The target is the KH-like domain of the GTPase Der from Clostridium kluyveri.

Target sequence: KQIKTGILNDIIGKIVMMKEPPVVGNKRLKIYYVTQIGTKPPTFVFFVNDSKCIHFSYRRYIENQLRDSFDFTGTGIKLEFRERK

Starting antibody Fv, numbered sequentially along each chain: VH: QVQLVQSGAEVKKPGASVKVSCKAFGYTFTDYFIHWVRQAPGQGLEWVGWILIRTGLTNYAQKFQGRVTMTRDTSISTAYMELSRLRSDDTAVYYCARGPVETDEMDIWGQGTMVTVSS VL: DIQMTQSPSSVSASVGDRVTIACRASESIGNDLNWYQQRPGKAPQLLIYAASTLQSGVPSRFSGSGSGTDFTLTINSLQPEDFATYYCQQDYSSPYTFGGGTKLEIK

Predicted complex (target, then binder):
Amino acid sequence: KQIKTGILNDIIGKIVMMKEPPVVGNKRLKIYYVTQIGTKPPTFVFFVNDSKCIHFSYRRYIENQLRDSFDFTGTGIKLEFRERK
Amino acid sequence: QVQLVQSGAEVKKPGASVKVSCKAFGYTFTDYFIHWVRQAPGQGLEWVGWILIRTGLTNYAQKFQGRVTMTRDTSISTAYMELSRLRSDDTAVYYCARGPVETDEMDIWGQGTMVTVSS
Amino acid sequence: DIQMTQSPSSVSASVGDRVTIACRASESIGNDLNWYQQRPGKAPQLLIYAASTLQSGVPSRFSGSGSGTDFTLTINSLQPEDFATYYCQQDYSSPYTFGGGTKLEIK
């Protein structure tokens, strides 16, 4: 299933407000924008400040929230993190 | 067959709160948003917010932040909107409407609940 | 917030006429534009979503067009049941704002 970008960004914004990304090194992950680029499997691209400051537990938190919000239960979800140019 | 049925009309005094219910029939309640939209007498439509039924996440228009609370009870397929600190300009028909979580167009609407705020 | 401006605010027409209603967004919303019909005393009903996709059960005399900021609802060969108020609404970005409405009255 393809999720509209506006919905996706509203929901990501809410889940980030619920749990702030942890600091990795001396940087905190900042997500500027998310969009879906694939459906088989569902694949989401996050445009971020630094792709190296993604804590494994926070990546898992995002993945679980997306799975719960859109009922991807039992479906592999791909998350890609790209730095904004 | 697919329908949303709302609670009955309410008359409230300024400063009070109102809680409107919206019961879903004929579809998988947890697969949709429920939006709330109001319409003052003789006026246009105003979006209040949505609740994502599966998770309970909410998103409110800024003018209602701090006064509106949207909840749901999935065991009885019912969504709720509570509006507090009522004032006379909150007098309106309040509609619930479902929207697909992927695309969110409001494809099924409840019949509306008239809320009258008067002293 | 994205402002939605409808024109005209009202239109008087006869059965069989072709009517066009315009909706303009204050910024580009792609094709994330919906049209609703509201008969007096009734809840709104979805007519068109994604600017041009006709909702199931809606007569083919209704059509939508446009993208970006300028959108049009067209009703070909008006029927008595089409006299109602029509609202556009963007669902590109919350808050999901509506236009002010266009009241279609019988001449």

All structures and binding effects here are computed predictions, not measurements.

## Design 1

VH Asp104 forms a salt bridge with target Lys4 and rests against Ile7. What does D104R do?

Predicted affinity falls sharply, and no reliable binding pose emerges. A long, positive side chain probably crowds and repels target Lys4.

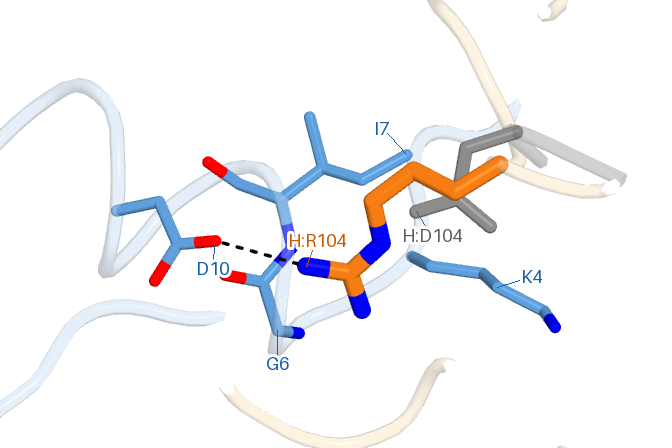
VH D104R near target Lys4, Gly6, Ile7 and Asp10, with the old side chain gray, the new one orange and target residues blue. The close-ups each come from a single predicted structure, whose polar contacts are dashed; the discussion ignores those that don't recur across predictions.

## Design 2

VH Thr103 lies against target Lys4 and makes a backbone hydrogen bond to it, while VH Asp104 pairs with its charge. How does T103E+D104F fare?

The pair is predicted to be very harmful. The complex cannot be modelled with confidence; the larger side chains may not fit, but neither can be blamed alone.

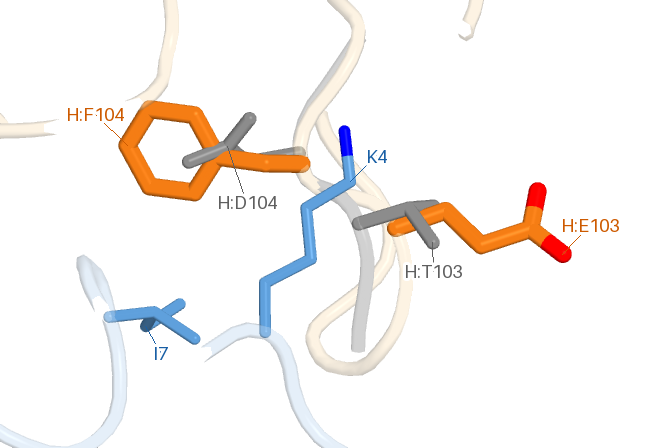
VH T103E+D104F beside target Lys4 and Ile7.

## Design 3

VH Leu52 sits against target Ser69. What follows from L52T?

Predicted affinity falls. Threonine only grazes target Ile11, and the salt bridge from VH Asp104 to target Lys4 disappears. The shorter, more polar side chain probably fills this space less well.

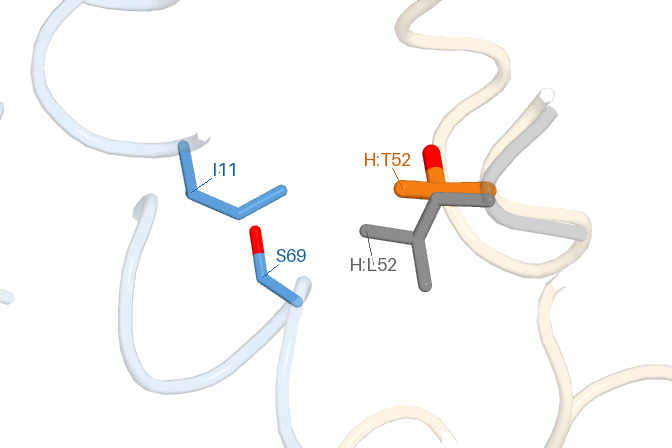
VH L52T with target Ile11 and Ser69.

## Design 4

VH Arg54 contacts target Asp68 and forms a salt bridge with Asp71. Does R54K matter?

It is predicted to be harmless, with no gain, so the parent sequence stays. Lysine keeps the target Asp68 contact but loses the salt bridge, and nearby packing shifts. That bridge appears dispensable.

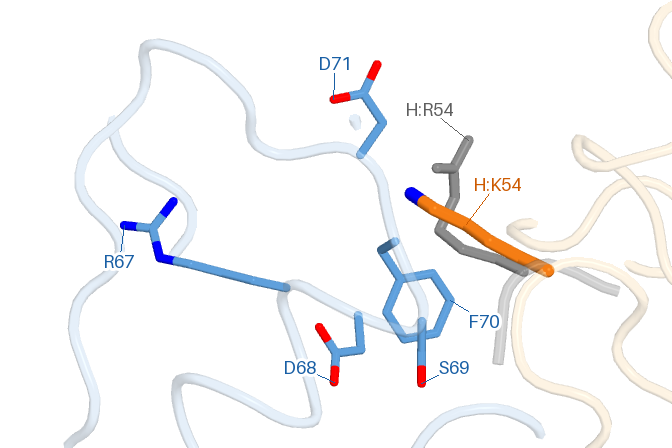
VH R54K beside target Arg67 through Asp71.

## Design 5

VH Trp50 leans on target Ile11, and VH Arg54 on target Asp68 and Asp71. What happens with W50H+R54N?

Predicted affinity falls steeply, leaving no trustworthy pose. Losing a large aromatic surface against target Ile11 is a plausible cause, though this design does not separate the mutations.

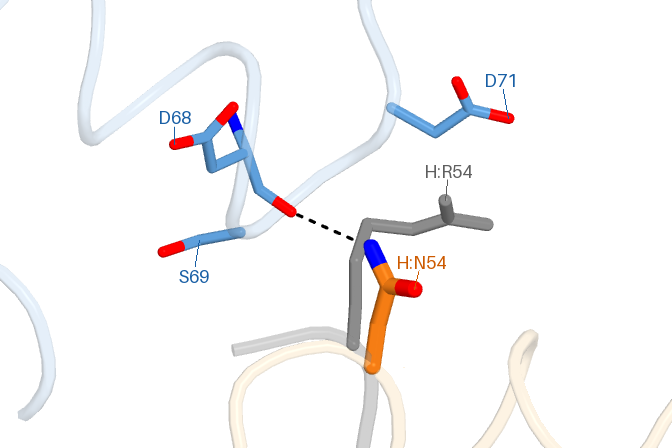
VH R54N with target Asp68, Ser69 and Asp71.

## Design 6

VH Leu57 touches target Lys14, while VH Arg54 pairs with target Asp71. What about R54N+L57I?

Predicted affinity rises, and this becomes the parent sequence. VH Asn54 hydrogen-bonds to the backbone of target Asp68, and VH Ile57 contacts target Lys14 and Met18, although VL Tyr96 loses its hydrogen bond to target Asp10. Either mutation could supply the gain. Since asparagine is acceptable here, W50H looks the likelier culprit in design 5.

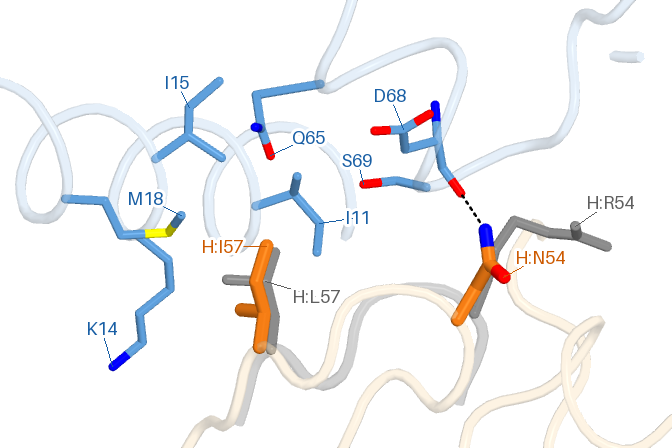
VH R54N+L57I among target residues including Lys14, Met18 and Asp68.

## Design 7

VH Asp31 lies near the like-charged target Asp71, and VH Trp50 covers target Ile11. What is the effect of D31H+W50D?

The combination is predicted to be very harmful. VH His31 gains a hydrogen bond to target Asp71, but VH Asp50 makes no stable contact, and contacts to target Lys4 and Asp10 are lost elsewhere. Trading hydrophobic packing for a charge probably outweighs anything histidine adds.

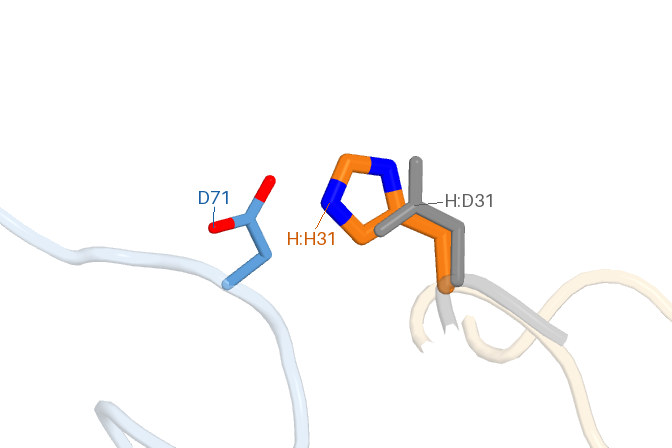
VH D31H beside target Asp71.

## Design 8

VL Asp91 holds target Lys4 through a salt bridge and a backbone hydrogen bond. How does D91Y compare?

Predicted affinity falls. Tyrosine keeps the backbone bond and lies against the lysine, but cannot pair with its charge, which likely matters here. VH Thr58, Asn59 and Thr103 also lose hydrogen bonds to the target.

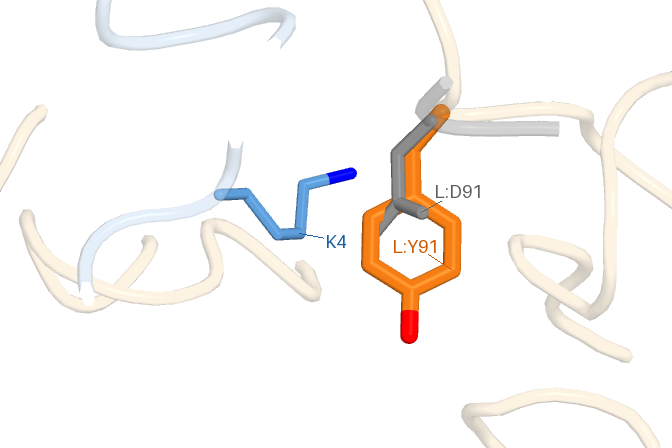
VL D91Y next to target Lys4.

## Design 9

VH Asp31 is close to target Asp71, and VH Ile57 meets target Lys14 and Met18. Where does D31S+I57L lead?

The pair is predicted to be harmful. Serine makes no lasting contact, leucine touches target Ile11, Lys14 and Met18, and VL Tyr96 regains its bond to target Asp10. VL Asp91 loses its backbone bond to target Lys4, but these mixed changes do not clearly explain the result.

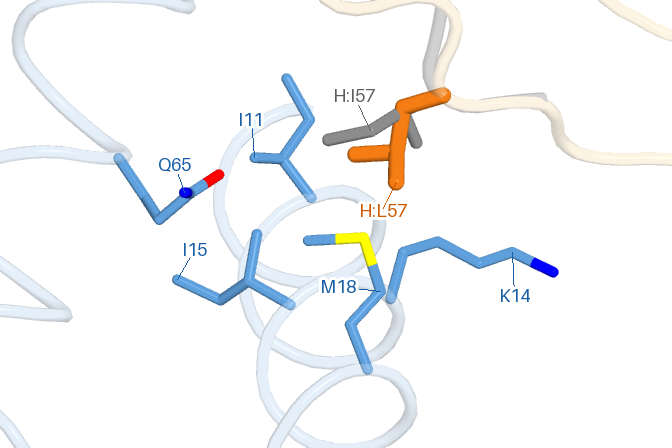
VH I57L among target Ile11, Lys14, Ile15, Met18 and Gln65.

## Design 10

VH D31N removes the negative charge facing target Asp71. Does anything change?

Predicted affinity holds steady, and the mutation is not kept. Asparagine only brushes target Asp71, and VH Thr58 loses its backbone bond to target Lys14. The repulsion seems to cost little, which hints that I57L caused the fall in design 9, though serine was never tried alone.

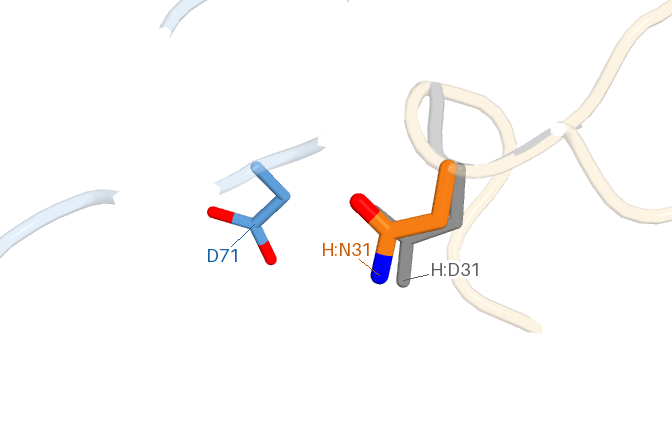
VH D31N beside target Asp71.

## Design 11

VH Thr103 makes a backbone hydrogen bond to target Lys4, and VL Ser94 hydrogen-bonds to target Asp10. What comes of VH T103A + VL S94K?

There is a large fall in predicted affinity, and the binder's placement becomes uncertain. Alanine removes a hydroxyl, and lysine may be too long for the serine's site despite the acid nearby. Either could be responsible.

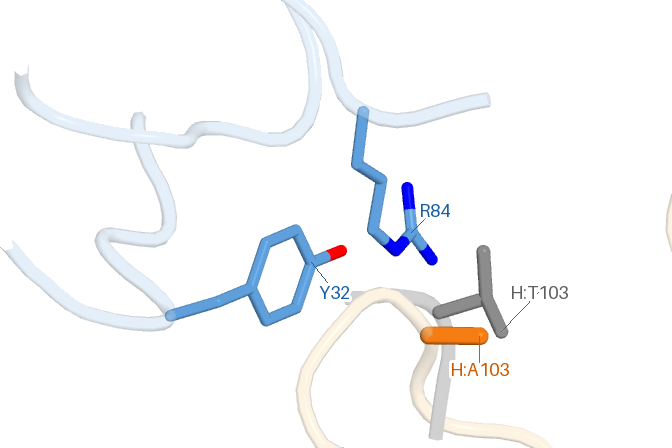
VH T103A, with the parent binder superimposed on the new pose, near target Tyr32 and Arg84.

## Design 12

VL Tyr92 only skims target Gly6. What does Y92D bring?

It is predicted to be helpful and joins the parent sequence. Aspartate makes the same marginal contact, so the contacts do not explain the gain. Extra negative charge may suit the target's lysine-bearing N-terminal segment.

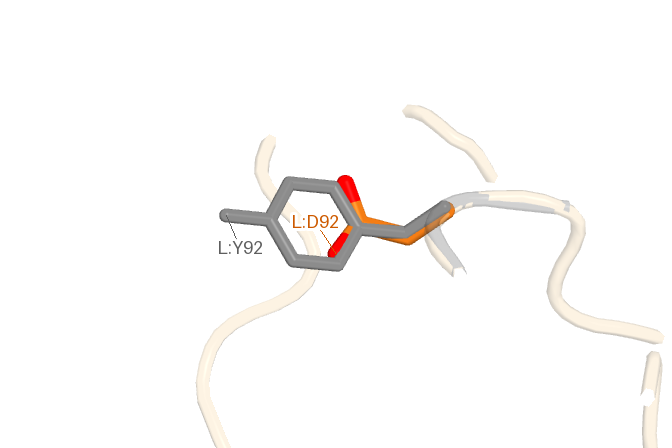
VL Y92D, with no target residue close enough to draw.

## Design 13

VH Ile34 has no consistent contact with the target. How does I34M fare?

Predicted affinity is about the same, and the parent sequence stays. Methionine makes no stable contact either, probably because this position lies outside the binding surface.

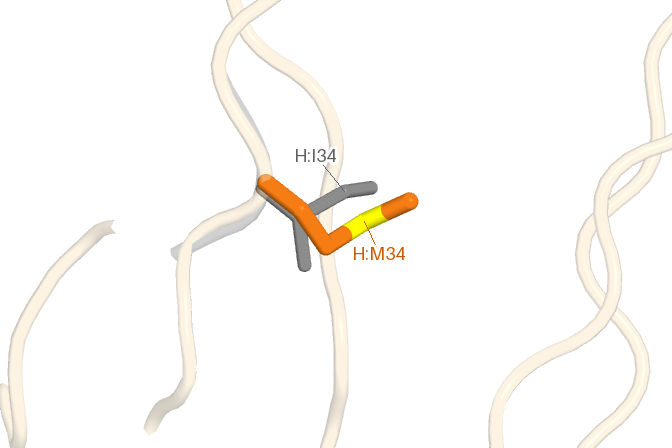
VH I34M, with no target residue within drawing range.

## Design 14

VL Gly30 does not steadily engage the target. What happens when G30S adds a side chain?

The mutation is predicted to be harmless but offers no advantage and is dropped. Serine finds no lasting partner, so the loop apparently just accommodates it.

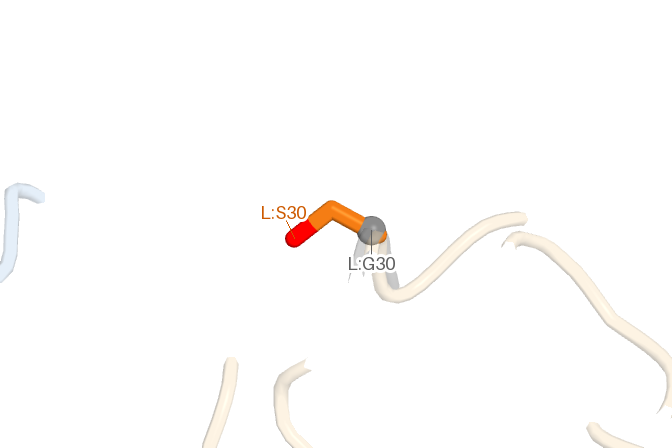
VL G30S, with no target residue near enough to show.

## Design 15

VL Tyr96 now lightly touches target Ile7 and Asp10. What is the effect of Y96R?

Predicted affinity falls. Arginine forms a salt bridge with target Asp10, but VH Asn59 loses its hydrogen bond there, and VH Thr103 and Asp104 lose contacts with target Lys4. The new charge pair seems to disturb more than it contributes.

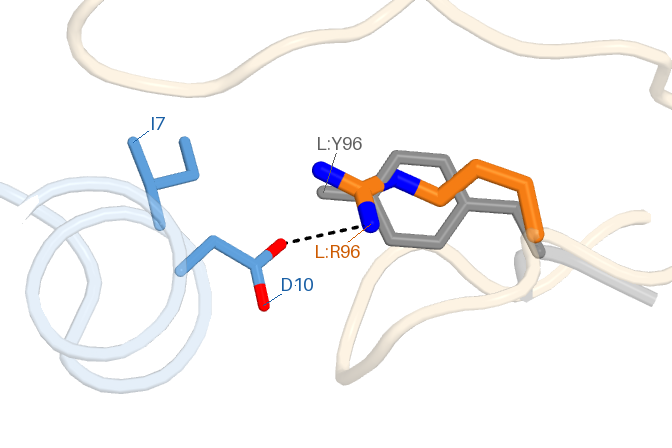
VL Y96R with target Ile7 and Asp10.

## Design 16

VH Thr103 offers target Lys4 both packing and a backbone hydrogen bond. What if T103V swaps its hydroxyl for a methyl?

This is predicted to be very harmful. Valine still rests on target Lys4, but the hydrogen bond is gone, as is the packing of VL Asp32 against that lysine. Because the two side chains are similar in shape, the hydroxyl probably helps hold the loop in position.

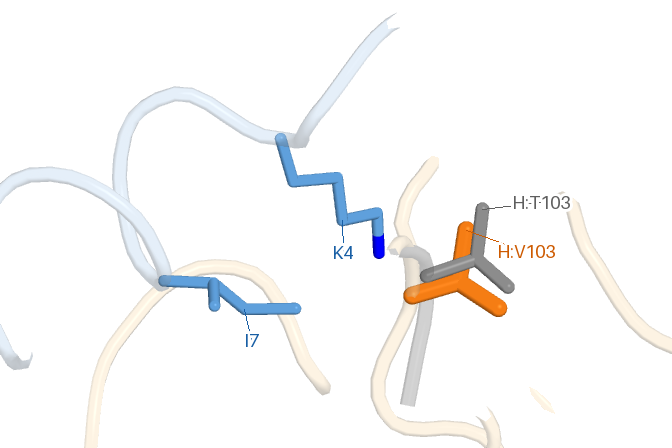
VH T103V beside target Lys4 and Ile7.

## Design 17

VH Asp104 still pairs with target Lys4 and contacts Ile7. What does D104S do?

Predicted affinity rises, and the mutation is kept. Serine hardly reaches either residue, and target Lys4 also loses its packing with VH Thr103 and its backbone bond with VL Asp91, so the contacts do not explain the gain. Perhaps VL Asp32 and Asp91 already satisfy the lysine, and a small, neutral side chain is easier to bury. That would fit designs 1 and 2, which both put bulk here.

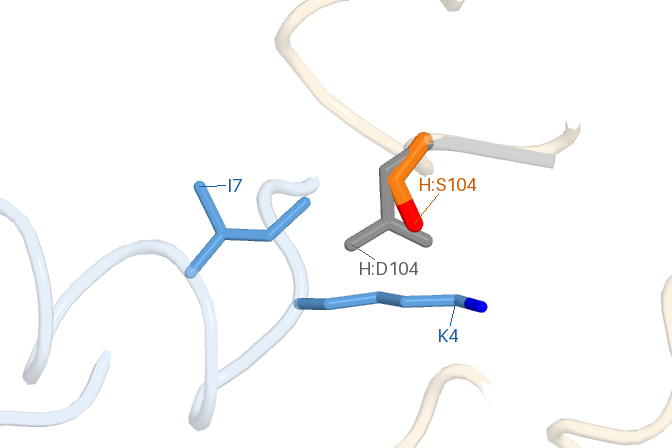
VH D104S beside target Lys4 and Ile7.

## What the target wants

The best design carries VH R54N+L57I+D104S and VL Y92D. Its predicted affinity is far above that of the start, and its interface is modelled with confidence.

Final sequence: VH: QVQLVQSGAEVKKPGASVKVSCKAFGYTFTDYFIHWVRQAPGQGLEWVGWILINTGITNYAQKFQGRVTMTRDTSISTAYMELSRLRSDDTAVYYCARGPVETSEMDIWGQGTMVTVSS VL: DIQMTQSPSSVSASVGDRVTIACRASESIGNDLNWYQQRPGKAPQLLIYAASTLQSGVPSRFSGSGSGTDFTLTINSLQPEDFATYYCQQDDSSPYTFGGGTKLEIK

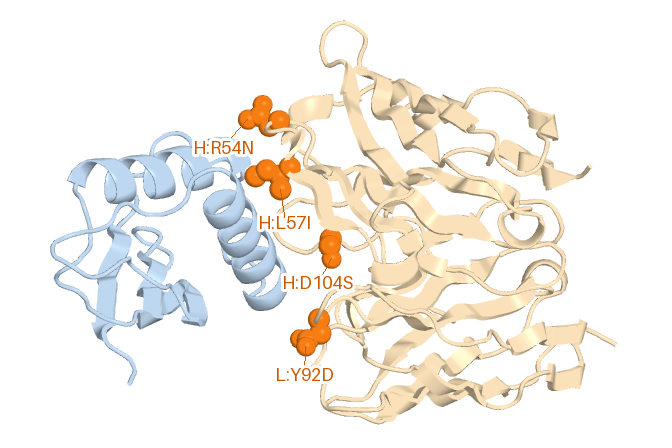
The final complex, with the target pale blue, the binder pale orange and side chains that differ from the start as orange spheres.

The predictions favor surrounding target Lys4 with the acidic VL Asp32 and Asp91, threonine at VH 103 and a small serine at VH 104, with another aspartate at VL 92. VH Glu102, never varied, pairs with target Lys1 and bonds to the backbone of Lys4.

They also favor retaining hydrophobic bulk at VH Trp50 and Leu52, against target Ile11 and Ser69. The untested VH Phe33 and Val101 cover target Ile7 and Phe70. VH Asn54 and Ile57 are favored as a pair, reaching target Asp68, Lys14 and Met18, while the neutral VH Asn59 and VL Ser94 hydrogen-bond to target Asp10.

The models argue against long, positive side chains near target Lys4 and Asp10, smaller polar residues at VH 50 and 52, and losing the hydroxyl at VH 103. An added salt bridge alone is a poor guide to predicted affinity at this site.